Editing a nanobody against a sigma-70 region 2 protein

The nanobody covers a helical surface where acidic side chains lie beside small hydrophobic patches, with arginines nearby. This surface belongs to an RNA polymerase sigma-70 region 2 domain-containing protein from a Verrucomicrobiota bacterium. Every structure and every shift in binding described here comes from computation, not experiment.

Target sequence: MDNHEQFTRRWTEAQPIVAGYINAVVADFQEAEDLLQNVAVILLRKFPEYDAQRPFVAWAIGIAKREVLMARRHHARNFLCYPTIAMDNKNVIDNRGHR

Starting nanobody: QVQLQESGGGLVQAGGSLRLSCTVSGRTSDVRTVGWFRQAAGKGREFVAAMSWVLDTTYHTDSVKGRFTISKDSAKNTMYLQMNSLKPEDTAVYYCAHRFYPRPSTNPERYSNWGQGTQVTVSS

Predicted starting complex, target first:
């Protein structure tokens, strides 16, 4: 089995758990999809370095947590540089800080 | 934190070519996608093309497919837009921008930092 087939099997098992984590902490649907894709690509590129003694799901969740923290850090900076997209009081939906 | 600088704009005859550059500096490890937008006089910013720096994939708006090619020089943190077969309707200020996410967006509000723009003028 080549490296891509091994990765695909492990990612197929891990993806629902990673997606569940991301969806629980990221309200913006497009951002959650972006983060899930970013996690998958990072895992694929790092798969040759994967330590098989480490559970793959635990490794994947670790990467997802780091990507969520990075996304939140960048949102905080952008929030300071750009006004909130809070319209007047009728049009704002607060999805836990994501838009 | 992340700064972008465009260069390479100018005046060119219809049918001609230009190559735009976008140099990214600062916290470049945080950059996931770099894209090109353009703004013609009196119009909003329109998506042109983008490259995911994570996926190494490129995306183009329909009106530039086959004419514009996006590429990257990772050693220089520079993205290029090769514009061929230029038409007068390509006249605009061209901006580069980045996202902290691997998927490009056609919505300018999804981009975090922007360059100052470079003018491209295509004469008939």
């Amino acid at each position: 089995m080549d490296n891509h087939e091994q990765f695909t099997r492990r990612w197929t098992e891990a993806q629902p758990i990673v997606a569940g984590y991301i969806n629980a902490v990221v309200a913006d649907f497009q951002e959650a999809e972006d983060l899930l894709q970013n996690v998958a690509v990072i895992l694929l590129r790092k798969f040759p370095e994967y330590d098989a003694q480490r559970p793959f799901v635990a490794w994947a969740i670790g990467i997802a947590k780091r990507e969520v923290l990075m996304a939140r850090r960048h949102h905080a900076r952008n929030f300071l540089c750009y006004p909130t997209i809070a319209m007047d009081n009728k049009n704002v939906i607060d999805n836990r800080g994501h838009r | 934190q992340v700064q972008l600088q465009e260069s390479g704009g100018g005046l060119v005859q219809a049918g001609g070519s230009l190559r735009l550059s976008c140099t990214v500096s600062g916290r470049t490890s945080d950059v996931r996608t770099v894209g090109w937008f353009r703004q013609a006089a009196g119009k909003g910013r329109e998506f042109v093309a983008a490259m995911s720096w994570v996926l190494d994939t490129t995306y183009h708006t329909d009106s530039v497919k086959g004419r514009f090619t996006i590429s990257k020089d990772s050693a220089k943190n520079t993205m290029y837009l090769q514009m061929n077969s230029l038409k007068p309707e390509d006249t605009a200020v061209y901006y580069c921008a980045h996202r902290f996410y691997p998927r490009p967006s056609t919505n300018p509000e999804r981009y975090s930092n922007w360059g100052q723009g470079t003018q491209v003028t295509v004469s008939s």

Residues are numbered sequentially along each chain, not by an antibody scheme. All three binding loops, CDR1 to CDR3, touch the target in the starting model. Each mutant is made from the current lead, the best design so far, beginning with the starting nanobody.

1. What does tyrosine in place of Phe100 do in CDR3? Prediction: The modelled interface stays about level. Phenylalanine rests against the target's His74. Tyrosine keeps that contact in a shifted pose, reaches Met70 and hydrogen-bonds to Glu67. The added contacts bring no clear gain, and the edit is not kept.

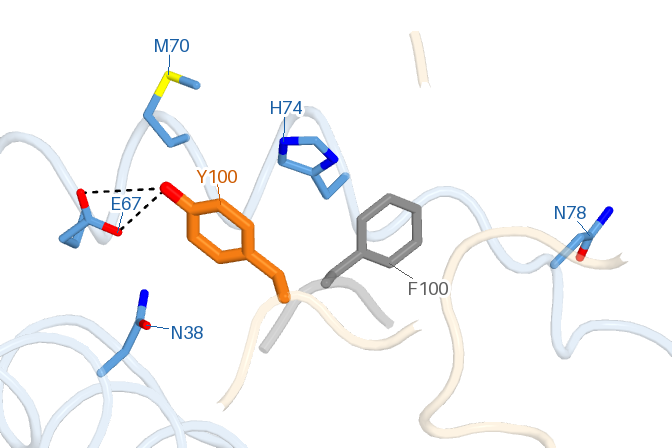
Tyrosine in place of Phe100 near target Glu67, Met70 and His74, with the old side chain gray, the new one orange and target residues blue. The close-ups each come from a single predicted structure, whose polar contacts are dashed; the discussion ignores those that don't recur across predictions.

2. How does glycine in place of Ser105 fare? Prediction: There is little change in the modelled interface. Neither residue holds a lasting target contact at this CDR3 position. Elsewhere, binder Phe100 meets target Ala71, while binder Arg103 loses its hydrogen bond to target Gln37. Serine stays.

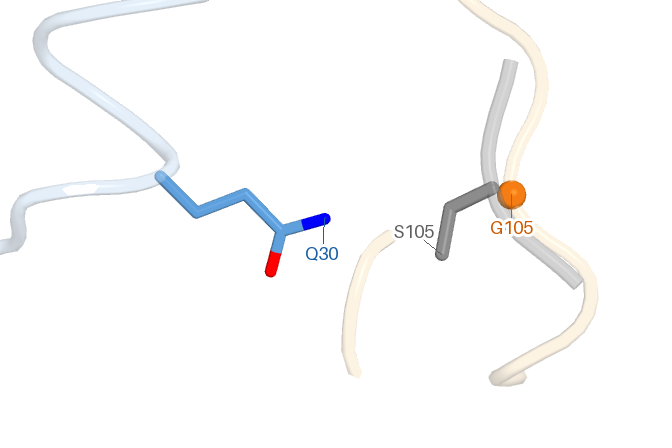
Glycine in place of Ser105, with target Gln30.

3. What follows from asparagine in place of Phe100? Prediction: The modelled interface deteriorates. The ring that lies against target His74 gives way to a small polar amide, and the mutant cannot be placed reliably. The site probably prefers a larger, less polar group. The current lead stands.

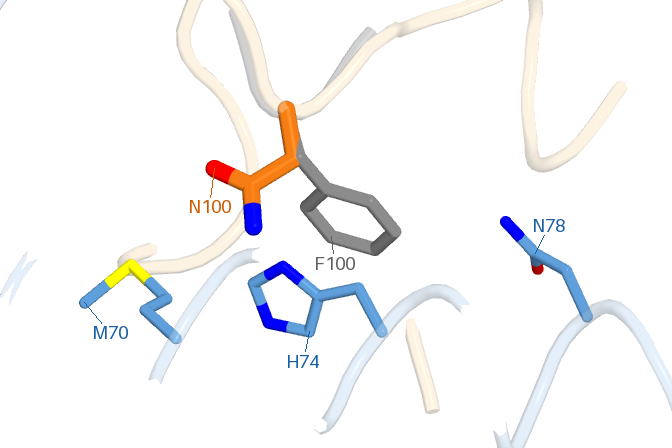
Asparagine in place of Phe100, overlaid on the earlier pose beside target Met70, His74 and Asn78.

4. What about leucine in place of Asp56, in CDR2? Prediction: The modelled interface rates about the same, though the mutant's pose is uncertain. Aspartate forms a salt bridge with target Arg45 that leucine cannot make, so the contacts do not explain the even result. Aspartate is retained.

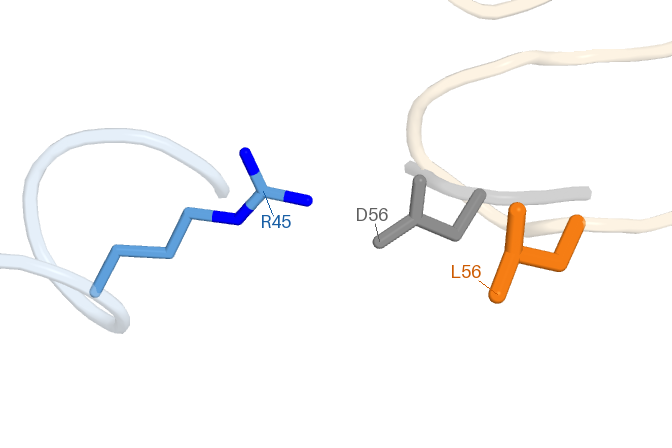
Leucine in place of Asp56, with target Arg45.

5. What happens with aspartate in place of Arg110, in CDR3? Prediction: The modelled interface improves greatly. Arginine pairs with target Asp28 and hydrogen-bonds to Gln30, whereas aspartate has no regular partner. The pose shifts, however: binder Phe100 gains a backbone hydrogen bond to target Asn38 and contact with Ala71, and binder Arg27 moves away from the like charges of target Arg73 and Arg77. The benefit may come from this reseating. This mutant becomes the current lead.

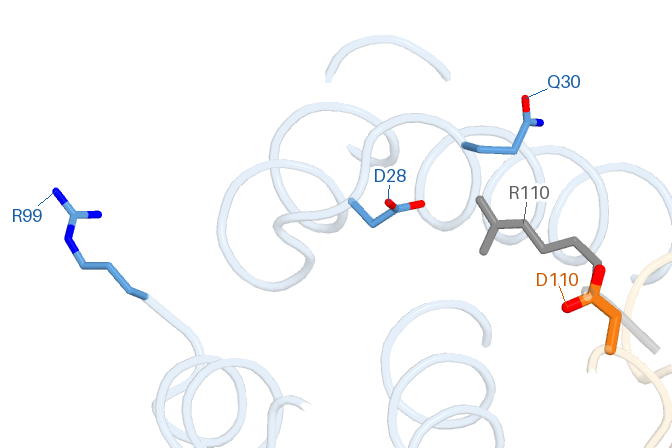
Aspartate in place of Arg110, with target Asp28 and Gln30.

6. What comes of glycine in place of Phe100, asparagine in place of Tyr101 and glutamine in place of Asp110? Prediction: The modelled interface deteriorates sharply. In the current lead, Phe100 covers target Met70, Ala71 and His74, while Tyr101 hydrogen-bonds to target Glu31 and lies along Asp34, Leu35 and Asn38. The mutant has no dependable pose and is dropped. Losing both rings is a likely cause, though the three edits cannot be separated.

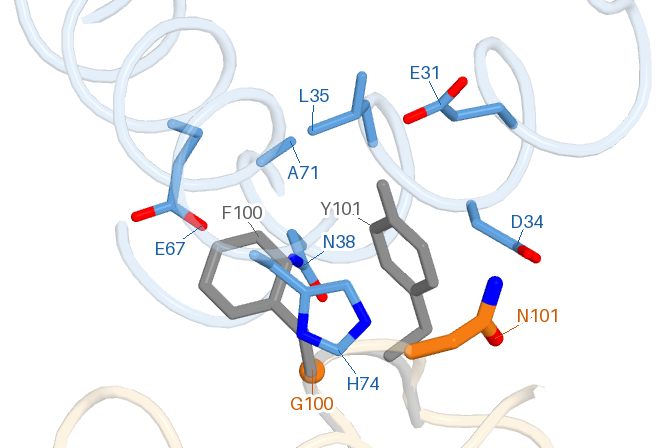
Glycine in place of Phe100 and asparagine in place of Tyr101, overlaid on the earlier pose near target Glu31, Asn38 and His74.

7. How do tyrosine in place of Arg32 and isoleucine in place of Phe100 act together? Prediction: The modelled interface improves. In CDR1, Tyr32 trades a salt bridge with target Glu67 for a hydrogen bond and also touches Asn38. Ile100 preserves phenylalanine's contacts, suggesting that hydrophobic bulk serves without a ring. As the pose adjusts, binder Asp30 gains a salt bridge to target Arg73 and contact with Met70. Both edits carry forward, with neither credited alone.

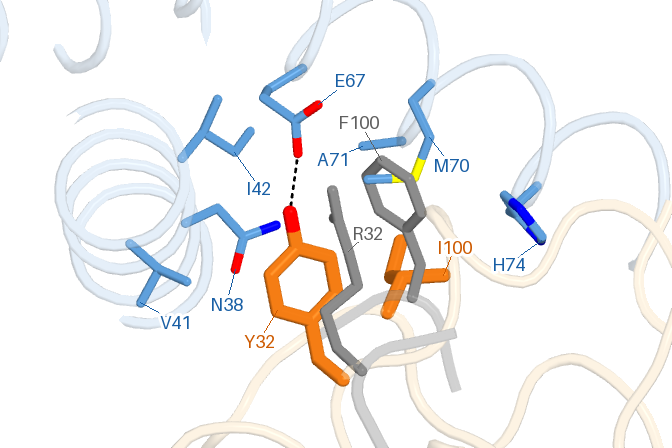
Tyrosine in place of Arg32 and isoleucine in place of Phe100, with target Asn38, Glu67, Met70 and His74.

8. What is the effect of valine in place of Pro102, in CDR3? Prediction: This edit improves the modelled interface. Proline leans on target Gln37; valine sits against Asn38 and Val41 and makes a backbone hydrogen bond to Asn38. Unlike proline, valine has a backbone NH, which may help along with its branched hydrophobic side chain. Binder Arg99 also gains a salt bridge to target Asp34. Valine joins the current lead.

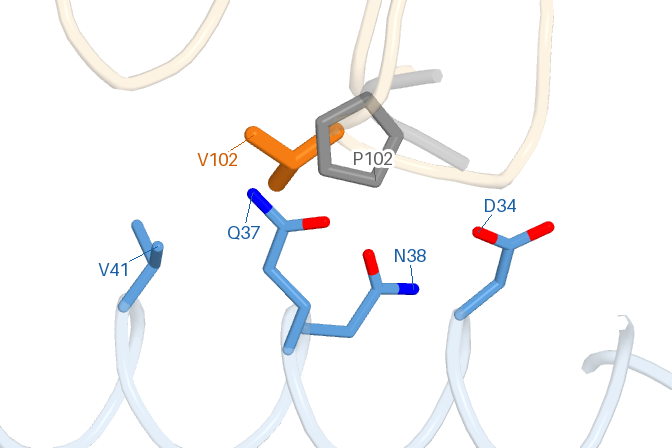
Valine in place of Pro102, with target Gln37, Asn38 and Val41.

9. What results from proline in place of Val54, valine in place of Tyr101 and phenylalanine in place of Arg103? Prediction: A large deterioration of the modelled interface follows. Before the edits, Val54 touches target Val41 and Arg45, Tyr101 hydrogen-bonds to target Glu31, and Arg103 pairs with target Asp34. No trustworthy pose emerges afterward, perhaps because both acids lose polar partners. None of the edits is kept.

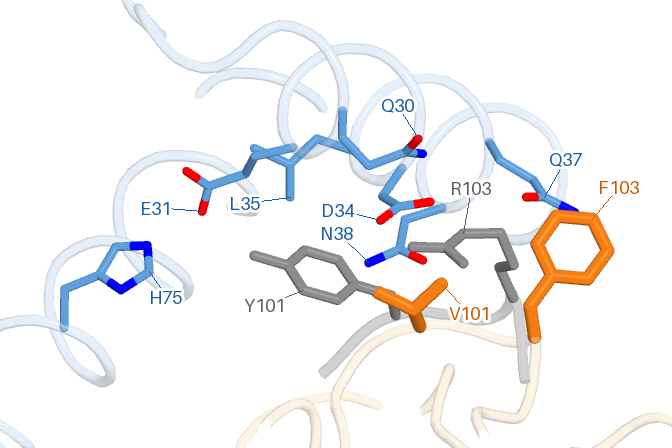
Valine in place of Tyr101 and phenylalanine in place of Arg103, overlaid on the earlier pose near target Glu31, Asp34 and Leu35.

10. What does tyrosine in place of the binder's Arg99 do? Prediction: The modelled interface deteriorates markedly. The CDR3 arginine forms a salt bridge with target Asp34, which tyrosine only grazes. The binder shifts, and its Asp30 loses bonds to target Arg73 and His74. The bulky ring may be unsettling the pose, so the lost bridge need not be the cause. The current lead is unchanged.

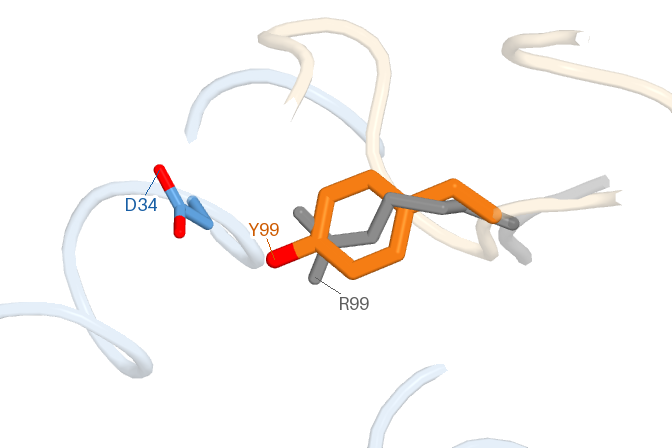
Tyrosine in place of Arg99 near target Asp34, with the old binder overlaid on the new pose.

11. What about tryptophan in place of Leu55 with aspartate in place of Tyr101? Prediction: Together they make the modelled interface deteriorate greatly. Leu55 normally touches target Val41, and Tyr101 lies across target Glu31, Asp34 and Leu35. The mutant's placement is unresolved. An aspartate would plausibly be repelled by those two acids, though tryptophan may contribute too. Both edits are discarded.

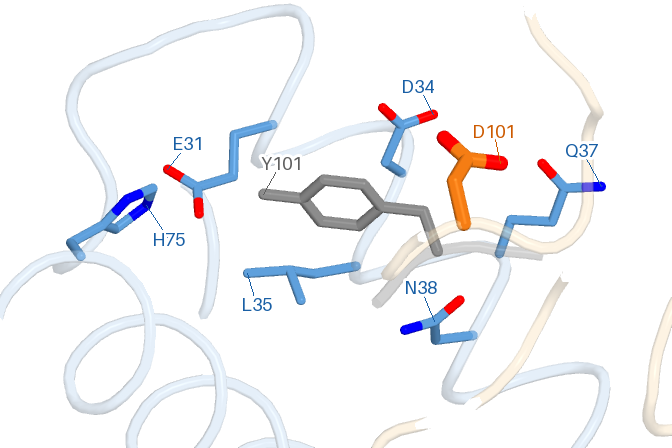
Aspartate in place of Tyr101, overlaid on the earlier pose beside target Glu31, Asp34 and Leu35.

12. How does the binder fare with tyrosine in place of Ile100, alanine in place of Val102 and proline in place of Ser112? Prediction: Its modelled interface deteriorates. The backbone hydrogen bonds to target Asn38 survive, but Tyr100 lacks isoleucine's contacts with target Met70 and Ala71, and Ala102 no longer nestles against Asn38. Pro112 loses serine's faint touch on target His74 and Asn78. Thinner packing may be responsible, and the mutant is set aside.

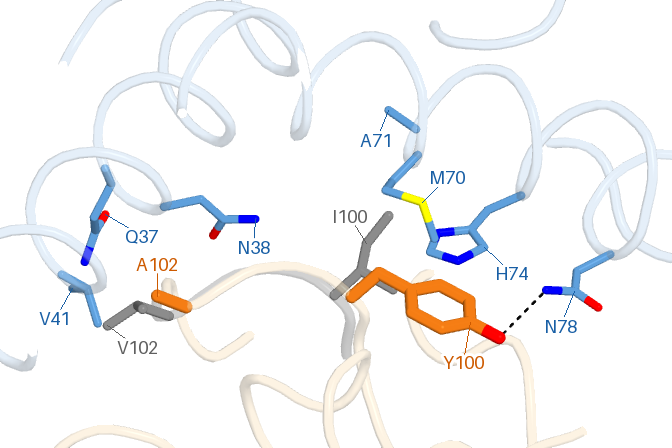
Tyrosine in place of Ile100 and alanine in place of Val102, with target Asn38, Val41, Met70 and His74.

13. What follows from tyrosine in place of Glu109, in CDR3? Prediction: The modelled interface holds roughly steady. Glutamate just brushes the target's His98, and tyrosine settles against the target's Arg99. This contact at the very end of the target chain seems to add little, and the current lead stands.

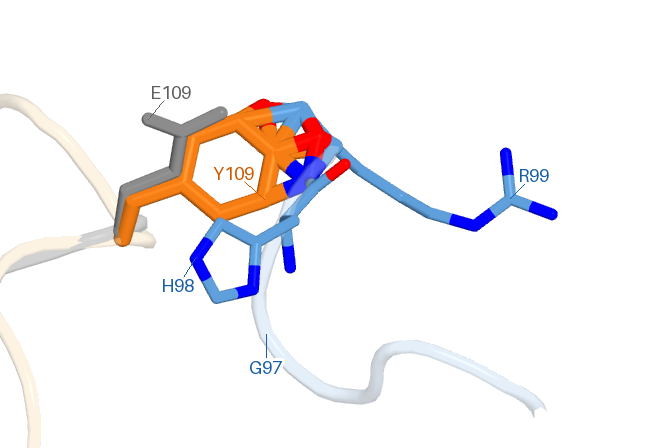
Tyrosine in place of Glu109, with target Gly97, His98 and Arg99.

14. What happens with arginine in place of Tyr32, lysine in place of Arg99 and tyrosine in place of Glu109? Prediction: The combination improves the modelled interface. Arg32 restores the salt bridge to target Glu67 while still touching Asn38. Lys99 gives up the bridge to target Asp34, and neither it nor Tyr109 has a persistent contact. In the shifted pose, binder Val54 reaches target Ile42, and binder Leu55 reaches target Leu44 and Arg45. This broader CDR2 packing may help, but no single edit can claim the gain. All three enter the current lead.

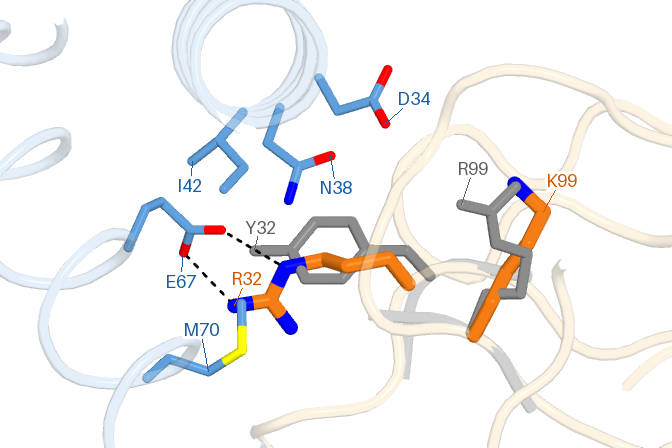
Arginine in place of Tyr32 and lysine in place of Arg99, with target Asp34, Asn38 and Glu67.

15. What comes of tyrosine in place of the binder's His98, arginine in place of Tyr101 and tryptophan in place of Arg103? Prediction: The modelled interface deteriorates steeply. His98 only skims target His74, but Tyr101 bonds to target Glu31 and Arg103 to Asp34. With no reliable new pose, disruption at this acidic patch is a likely but unproven cause. The edits are dropped.

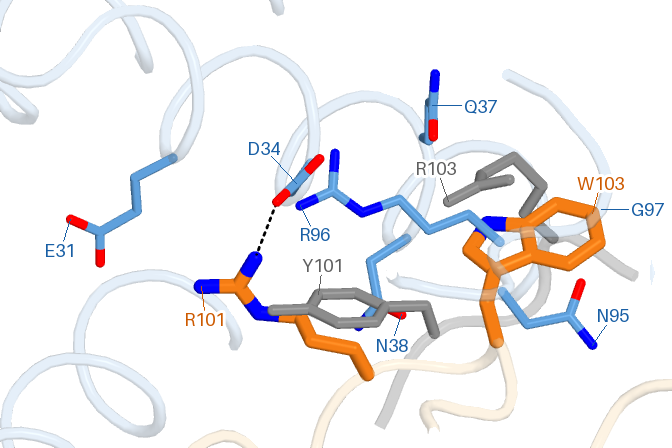
Arginine in place of Tyr101 and tryptophan in place of Arg103, with target Glu31, Asp34 and Gln37.

16. How do methionine in place of Arg32 and arginine in place of Tyr101 fare? Prediction: Here the modelled interface deteriorates severely, and the pose is uncertain. Methionine cannot form Arg32's salt bridge with target Glu67. Arginine at 101 complements the charge of target Glu31 and Asp34, but may not reproduce the ring's fit against them and Leu35. Either edit could matter, and neither is kept.

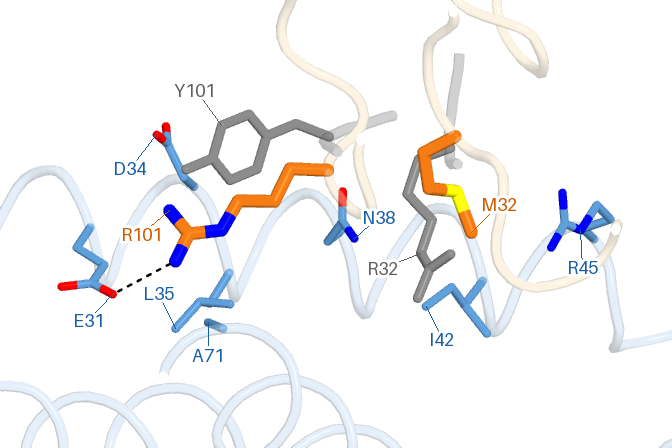
Methionine in place of Arg32 and arginine in place of Tyr101, with target Glu31, Asp34, Leu35 and Asn38.

17. What is the effect of phenylalanine in place of Leu55, in CDR2? Prediction: Little changes in the modelled interface. Leucine touches target Val41, Leu44 and Arg45, and phenylalanine retains the latter two. The patch appears to accept either hydrophobic side chain. Leucine stays.

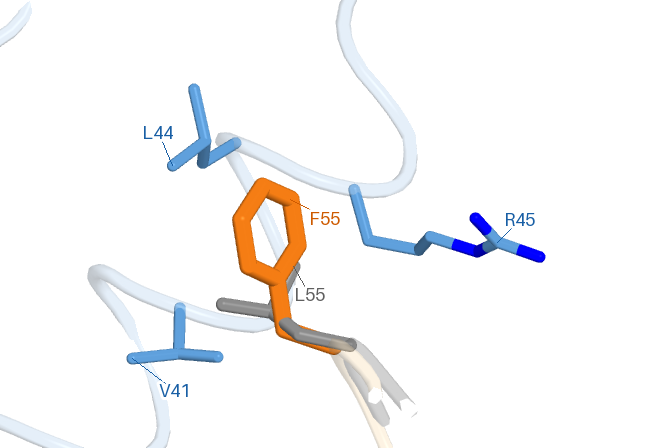
Phenylalanine in place of Leu55, with target Val41, Leu44 and Arg45.

18. What does valine in place of Asp30 do in CDR1? Prediction: The modelled interface remains much the same. Valine keeps aspartate's contact with target Met70 but loses the salt bridge to Arg73. That bridge may be worth little, or new contacts, such as binder Gln1 against target Cys81, may offset its loss. The edit is not adopted.

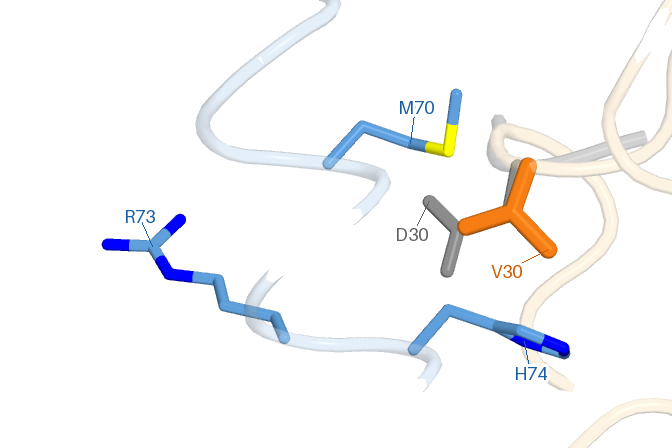
Valine in place of Asp30, with target Met70, Arg73 and His74.

The best design overall is mutant 14, whose interface is confidently modelled and predicted to be far better than the starting one. It carries Lys99, Ile100, Val102, Tyr109 and Asp110, with position 32 back to its original arginine.

Final nanobody: QVQLQESGGGLVQAGGSLRLSCTVSGRTSDVRTVGWFRQAAGKGREFVAAMSWVLDTTYHTDSVKGRFTISKDSAKNTMYLQMNSLKPEDTAVYYCAHKIYVRPSTNPYDYSNWGQGTQVTVSS

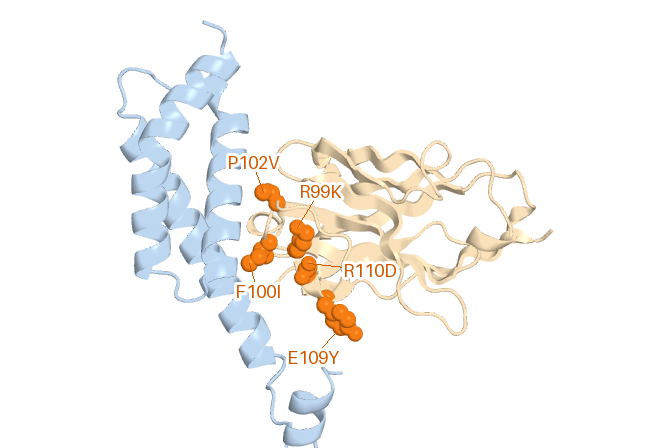
The final complex, with the target pale blue, the binder pale orange and side chains that differ from the start as orange spheres.

What does this target want from a binder? The predictions favor an interface centred on CDR3 positions 100 to 103. A sizeable hydrophobic residue at 100 covers target Met70, Ala71 and His74. Tyrosine at 101 offers both a ring and a hydrogen bond to the patch formed by target Glu31, Asp34 and Leu35. Valine at 102 fits against target Asn38 and Val41, and arginine at 103 pairs with target Asp34. Backbone hydrogen bonds tie this stretch to Asn38.

Around that core, the predictions favor hydrophobic residues at binder positions 54 and 55, facing target Val41 to Arg45, and a partner for target Glu67 at position 32, arginine in the best design. Aspartate is strongly preferred to arginine at 110 despite making no lasting contact, so a visible salt bridge is not always worth preserving.

They disfavor a small polar residue at 100 and tyrosine at 99. Replacing Tyr101 also looks risky: every mutant lacking it is predicted to fare far worse, although each carries other edits too.